An arginine projects from a helix of the bacterial small ribosomal subunit protein uS5, offering a binder a positive charge, hydrogen bond donors and a flat face to lean on. The site on this target also takes in several strands and loops and a nonpolar patch on another helix.

Target sequence: MNNSDFKDKLVSINRITKVVKGGRRFAFAALVVVGNQGTIGVGQGKAKQVPDAIKKATETAKRNLFKIPLRDGRTLHHDVLGKDGAGKVLLRAAPSGTGIIAGGAIRAVCEVLGIQDIVAKSLGSSNPQNVLRACLKGLKSQNSPKSVSIRRGKDISEITKKKN

The starting design is a helical minibinder of 72 residues: DEEAEELREDIKYDKSQISFLQKLLKRLIEEFEADPESFGEAIEDNQLINMLKNLIKKFKKKLKEAQEKLAQ

Backbone model:
């Protein structure tokens, strides 16, 4: 397929317990993120075999793509705190050379987006789906300097200065 | 018989899943070890690695049970 430019990362894989006679029938649920340079998709797939669940999740993720604003294609425009249900994720912009300092689902998201410099920490639930949702909500909520400039009627250079 | 053939299929399935999961786990461990400080956690606290280890354990248990039943 010509989707070789997308990165994909497995975020979680869980066994699904179904109530059946004998208790021998299980399925698996995979959670995958895919992305390329500011574009990301999230997908979940279920199958009797783990590789099939991952394949389905990847296909779903590729059908549900959206864009995330990034500063210079490298890091965040500003620090954000993403919240969704029990998920709470702090995402901090970082200078060039920092690298990705993040674990779990947050790291997977950063890697597929092409983020080069970020410091991130999960502060709430450890459930990967909650972490992923909170992370993406935070990333979507960024205000680029251009967007803030239009809202305030100021040039971009003033906005890039840190304010409390 | 039918039961023995189902057990042999279960054994083949379990071995296939263990093999796939072990390769995936190896890749993730190698990624972690290449730059462990950037993960902000110890490897034993990494959720995905632990999920894979737990799945492998479950499949190994199923495999052992199927092999024991076939031997009866």
């Amino acid at each position: 397929m010509n989707n070789s430019d997308f990165k994909d990362k497995l975020v979680s894989i869980n066994r699904i317990t179904k109530v059946v006679k004998g208790g021998r029938r299980f399925a698996f649920a995979a959670l995958v993120v895919v992305g390329n340079q500011g574009t990301i998709g999230v997908g979940q797939g279920k199958a009797k075999q783990v590789p099939d669940a991952i394949k389905k999740a990847t296909e779903t993720a590729k059908r549900n793509l959206f864009k995330i604003p990034l500063r210079d294609g490298r890091t965040l425009h500003h620090d954000v705190l993403g919240k969704d249900g029990a998920g709470k994720v702090l995402l901090r912009a970082a200078p060039s050379g920092t690298g990705i300092i993040a674990g779990g689902a947050i790291r997977a998201v950063c890697e597929v987006l092409g983020i080069q410099d970020i410091v991130a920490k999960s502060l709430g639930s450890s459930n990967p789906q909650n972490v992923l949702r909170a992370c993406l909500k935070g990333l979507k909520s960024q205000n680029s300097p251009k967007s803030v400039s239009i809202r305030r009627g100021k040039d971009i250079s003033e906005i890039t200065k840190k304010k409390n | 018989d039918e039961e023995a053939e189902e057990l042999r299929e279960d054994i083949k399935y379990d071995k296939s899943q263990i093999s796939f999961l072990q390769k995936l786990l190896k890749r993730l461990i190698e990624e972690f070890e290449a730059d462990p400080e950037s993960f902000g956690e110890a490897i034993e606290d990494n959720q995905l690695i632990n999920m894979l280890k737990n799945l492998i354990k479950k499949f190994k248990k199923k495999l052992k049970e199927a092999q024991e039943k076939l031997a009866q």

The structures here are computed, so every effect on binding is a prediction rather than a measurement. Each round makes one mutation in the baseline, the best binder so far.

## Round 1: F39→L

The binder's loop residue F39 rests against that arginine, the target's R107. What happens with F39→L? The result is a large predicted loss, and the binder can no longer be placed reliably. Leucine is also nonpolar, so the missing feature may be a flat ring to lie against the arginine.

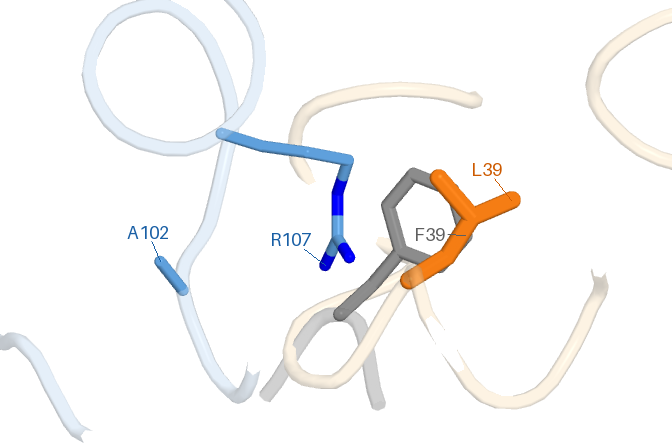
F39→L near target A102 and R107, with the old side chain gray, the new one orange and target residues blue. Dashes in these pictures mark polar contacts in a single prediction; the description keeps to bonds found in a majority of the models.

## Round 2: M51→Q

On the binder's second helix, M51 touches the target's S12 and P128. How does the polar mutation M51→Q fare? Predicted affinity rises, and Q51 joins the baseline. It hydrogen bonds to target S12, N14 and the backbone of I13, and nestles against I13, while binder Q47 lets go of target S126. An amide both donates and accepts hydrogen bonds, which probably suits this strand.

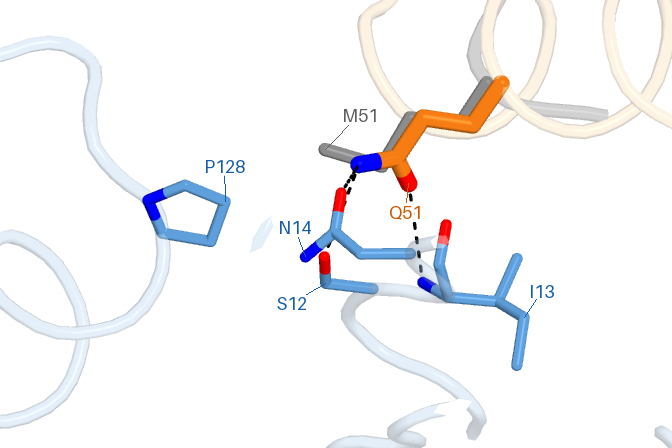
M51→Q beside target S12, I13, N14 and P128.

## Round 3: Q51→H

Can Q51→H stand in for the glutamine bonded to target S12, I13 and N14? By the model, this variant is far less likely to bind. No dependable arrangement of the complex emerges. Histidine can hydrogen bond too, but its rigid ring may not reach the same partners.

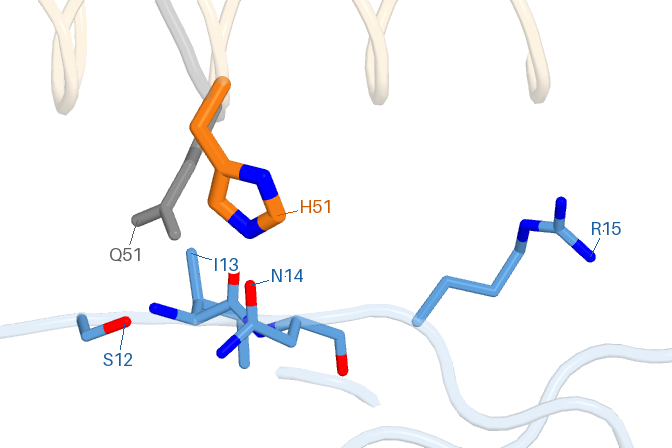
Q51→H laid onto the baseline's pose, with target S12, I13, N14 and R15.

## Round 4: S38→Y

In the binder's loop, S38 pairs its backbone with that of target A102 and hydrogen bonds to target R107 through both backbone and side chain. What does S38→Y do? Predicted binding is reduced. Tyrosine keeps the backbone bond to R107, lies against it and bonds to target E111, but the A102 pairing and the side-chain bond to R107 disappear. The new contacts apparently fail to compensate.

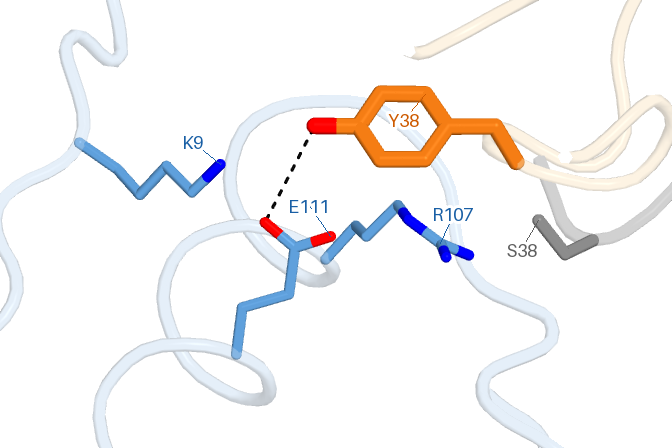
S38→Y with the old binder laid onto the new pose, near target K9, R107 and E111.

## Round 5: S38→A

And what of S38→A, which simply removes the hydroxyl bonded to target R107? This brings a predicted loss. Alanine still pairs with target A102, but both bonds to R107 go. Although binder Q47 regains its bonds to target S126, the hold on the arginine seems to matter more.

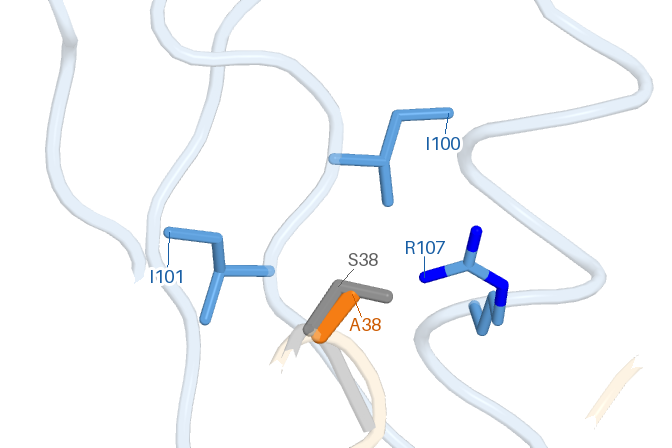
S38→A near target I100, I101 and R107.

## Round 6: Q51→F

Binder Q51 both packs and hydrogen bonds along the target strand from S12 to N14. How does that strand receive Q51→F? Predicted affinity falls sharply. The ring touches target I13 and N14 without hydrogen bonding, and other contacts lapse, including binder L48 with target S12. Phenylalanine probably covers polar groups while giving them no partner.

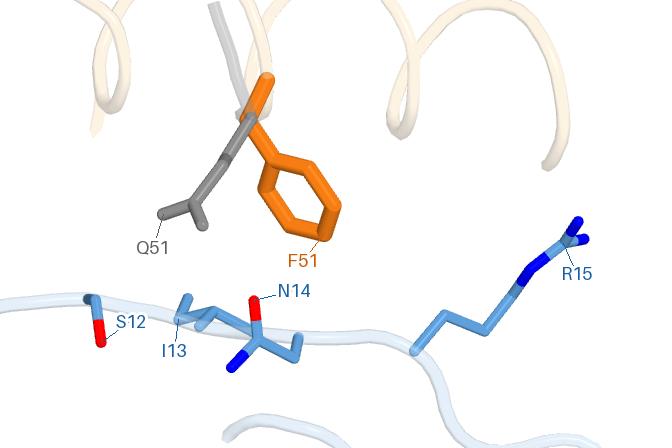
Q51→F beside target S12, I13, N14 and R15.

## Round 7: S38→H

Where binder S38 bonds to target A102 and R107, what comes of a polar ring, S38→H? The mutation is predicted to destabilize the complex. Histidine leans on R107 with none of serine's hydrogen bonds, and binder F39 loses its own contact with that arginine. The larger residue may crowd its neighbor aside.

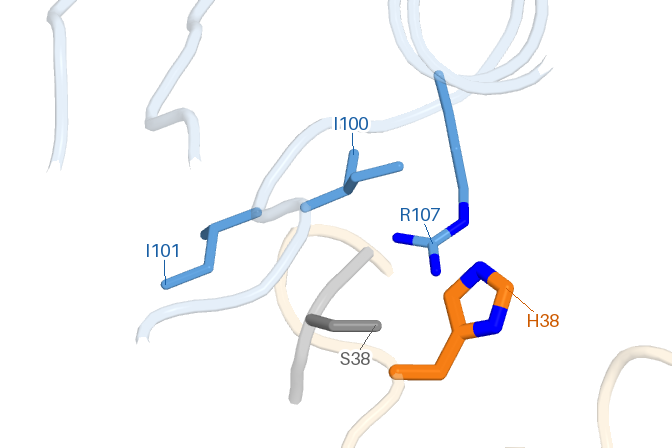
S38→H near target I100, I101 and R107.

## Round 8: L55→Q

One helical turn beyond Q51, binder L55 sits against the target's I13 and F28. Does glutamine suit this position, as L55→Q? Predicted binding is greatly reduced, and the model finds no convincing placement for the binder. The likely cost is a polar amide set against two nonpolar side chains.

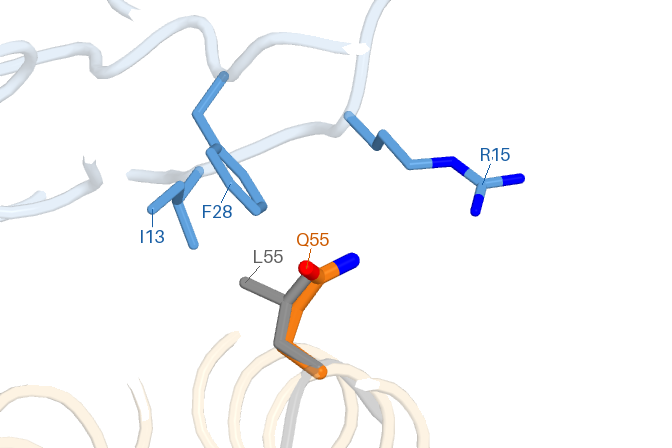
L55→Q with target I13, R15 and F28.

## Round 9: Q17→D

On the binder's first helix, Q17 lies along target Q49 and hydrogen bonds to the backbone of target V50. What follows from Q17→D? There is a large predicted loss. Aspartate only grazes the target, binder Y13 loses its bond to target K48, and some packing by binder Q51 and L55 goes too. Aspartate is shorter and lacks the amide's hydrogen bond donor, which may unsettle the wider interface.

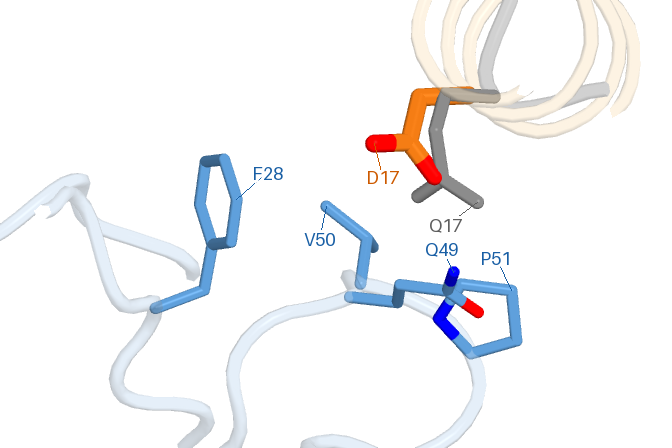
Q17→D among target F28, Q49, V50 and P51.

## Round 10: K62→E

K62, on the binder's second helix, bonds to the backbone of target R24 and touches target F26. What if K62→E reverses its charge? Predicted binding is improved, and E62 is carried forward. It stays against F26 and forms a salt bridge with target R15, while binder K58 no longer holds its like charge close to R15. This better charge match plausibly outweighs binder D10's lost salt bridges to target R24 and R25.

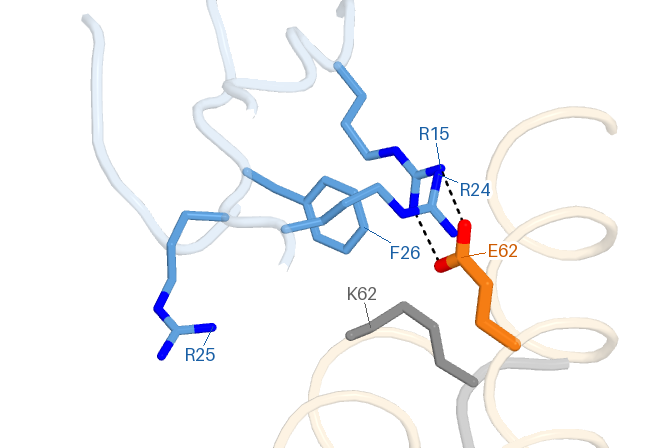
K62→E with target R15, R24, R25 and F26.

## Round 11: F59→E

Nearby, binder F59 rests on target R15 and F28. How does another acid, F59→E, compare? The variant is less likely to bind, by the model. Glutamate forms a salt bridge with R15, but the ring's packing is gone, as is binder Q17's bond to target V50. Nonpolar coverage seems worth more here than another charge pair.

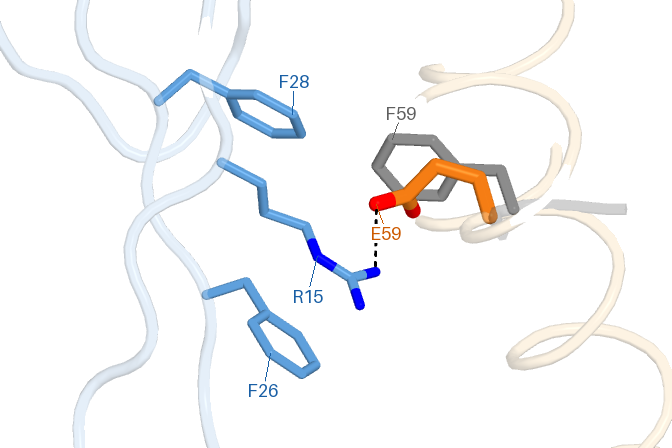
F59→E beside target R15, F26 and F28.

## Round 12: F39→V

In this baseline, binder F39 leans on target R107 and shares a backbone hydrogen bond with target G103. What is the effect of F39→V? Predicted affinity falls. Valine makes no lasting contact, and binder S38 loses its pairing with target A102, although binder D35 gains a salt bridge to R107. Valine is probably too short to steady the loop against the target.

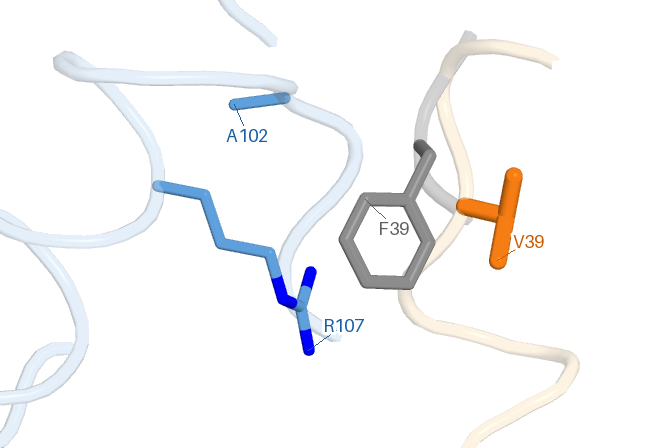
F39→V near target A102 and R107.

## Round 13: F39→Y

What if F39→Y adds a hydroxyl to the ring resting on target R107? The mutation is predicted to stabilize the complex, so Y39 enters the baseline. Tyrosine stays on R107 without the backbone bond to target G103. Elsewhere, binder D10 and D14 gain salt bridges to target R24, and binder E62 leaves target F26. The ring plausibly preserves an attraction to the arginine, but the local contacts do not explain the gain.

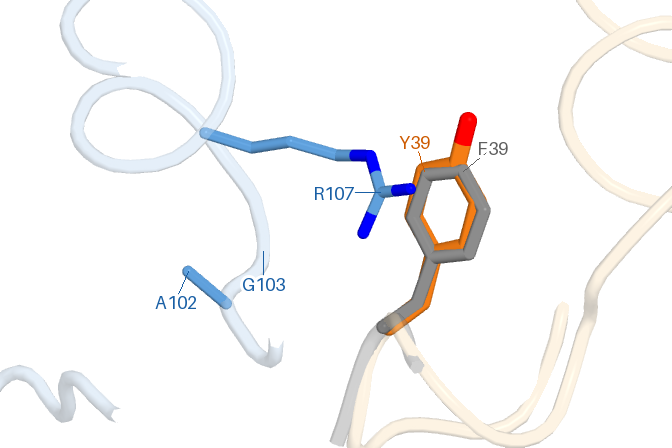
F39→Y near target A102, G103 and R107.

## Round 14: L48→W

L48, on the binder's second helix, fits against target L10 and S12. What does the greater bulk of L48→W bring? Predicted affinity falls steeply. Tryptophan spreads across target L10 through I13, but binder Q51 loses its bond to S12 and binder L55 comes away from I13. The big ring probably wedges its neighbors off the strand.

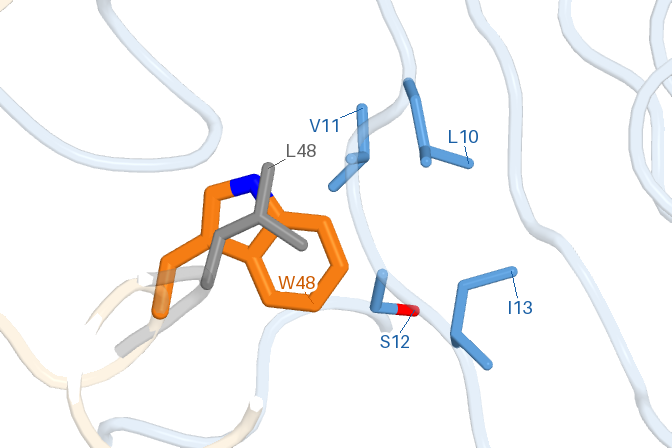
L48→W along target L10, V11, S12 and I13.

## Round 15: D14→F

D14, on the binder's first helix, forms a salt bridge with target R24. How does the complex respond to D14→F? Predicted binding is essentially unchanged, and the baseline keeps D14. Phenylalanine merely brushes target F26, and binder D10 also parts from R24. These salt bridges appear to contribute little, perhaps because water competes for them.

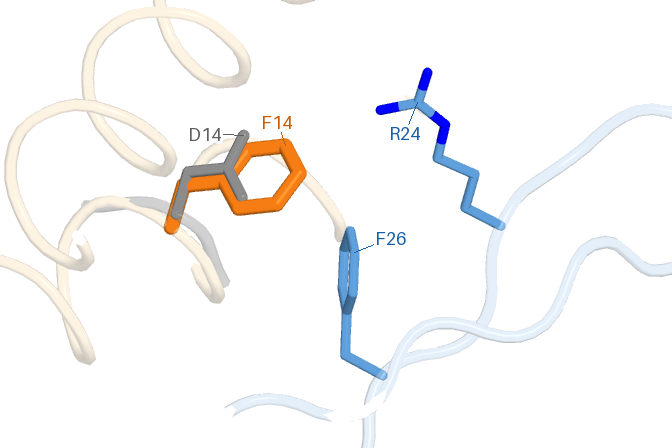
D14→F near target R24 and F26.

## Round 16: L52→V

Binder L52, on the second helix, only skims target I13. Does shortening it with L52→V matter? The model shows no clear gain or loss, so L52 stays. Valine touches I13 just as lightly, binder Y39 gains a hydrogen bond to target R107, and the salt bridges to target R24 drop away. Position 52 seems to bear little of the interface.

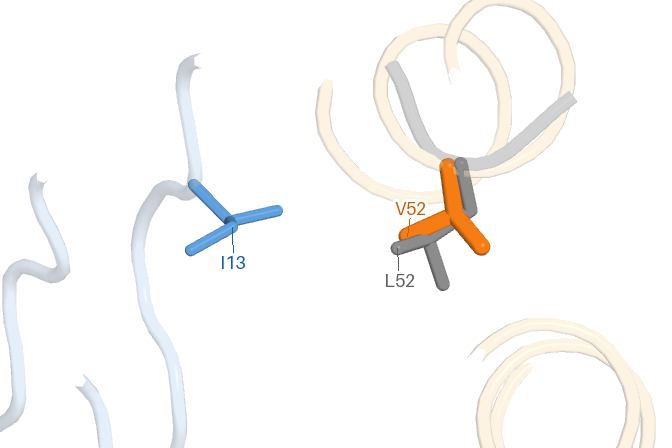
L52→V beside target I13.

## Round 17: Y39→S

Binder Y39 lies against target R107. What happens when Y39→S keeps a hydroxyl but removes the ring? The outcome is a predicted loss. Serine scarcely reaches target I100, A102 and R107, and binder S38 loses its backbone bonds to A102 and R107. Together with leucine and valine, this suggests that an aromatic ring helps seat the loop.

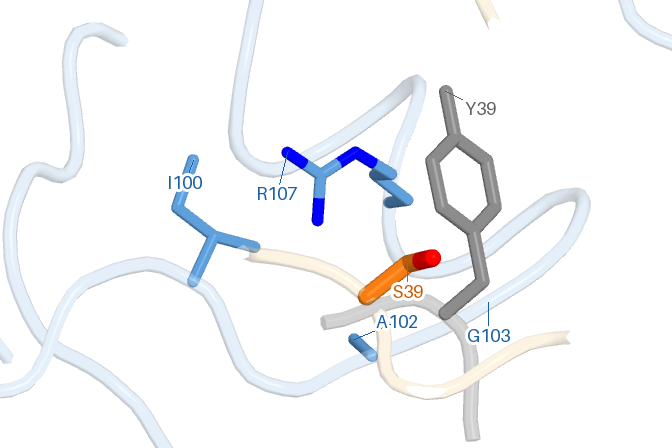
Y39→S near target I100, A102, G103 and R107.

## Round 18: S38→Y beside Y39

Binder S38 still bonds to target A102 and R107. With tyrosine now next door, how does S38→Y fare? Predicted binding is again reduced. Y38 touches R107 and keeps its backbone bond there, but gives up the side-chain bond and the A102 pairing. Of the residues tried, only serine seems to combine a small size with a well-placed hydroxyl.

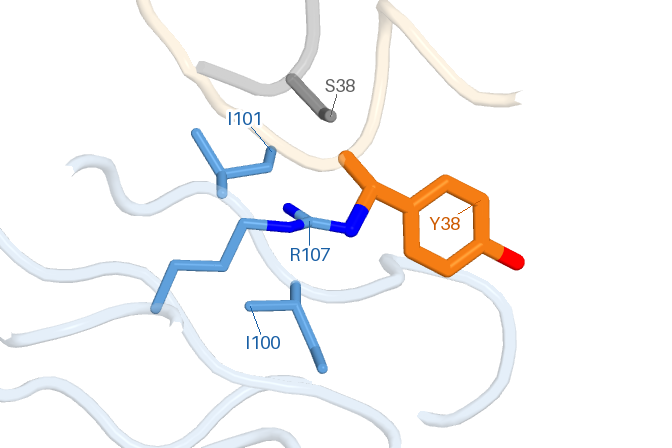
S38→Y near target I100, I101 and R107.

## What the target asks of a binder

The best design carries M51→Q, K62→E and F39→Y. Its interface is modeled with confidence, and its predicted binding is greatly improved over the start.

Final sequence: DEEAEELREDIKYDKSQISFLQKLLKRLIEEFEADPESYGEAIEDNQLINQLKNLIKKFKKELKEAQEKLAQ

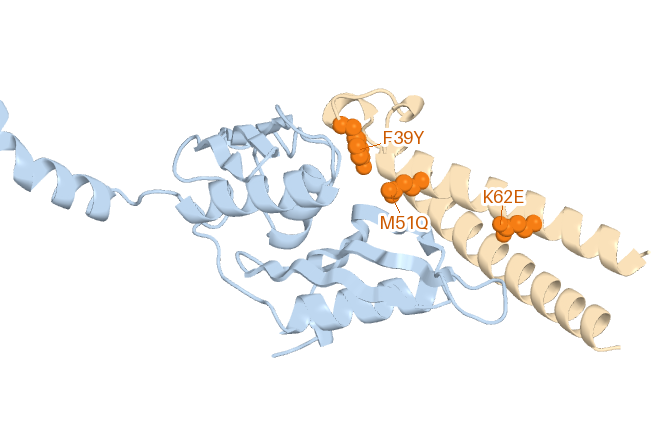
The final complex, with the target pale blue, the binder pale orange and side chains that differ from the start as orange spheres.

At the target's R107, the predictions favor a binder loop with serine at 38 and an aromatic ring at 39, tyrosine ahead of phenylalanine. Along the target's strands, they favor a hydrogen-bonding glutamine at binder position 51, flanked by leucines at 48 and 55. Around target R15, they prefer binder F59 for packing and E62 for the opposite charge. On the binder's first helix, they favor Q17 reaching the backbone of target V50, beside the nonpolar contacts of binder F20 and L21, which remain untested.

Binder positions 14 and 52 tolerate the mutations tried. The changes to avoid, by the model, are rings at 38 or 51, loss of the hydroxyl at 38 or the ring at 39, tryptophan's bulk at 48, polar side chains at 55 or 59, and a short acid at 17.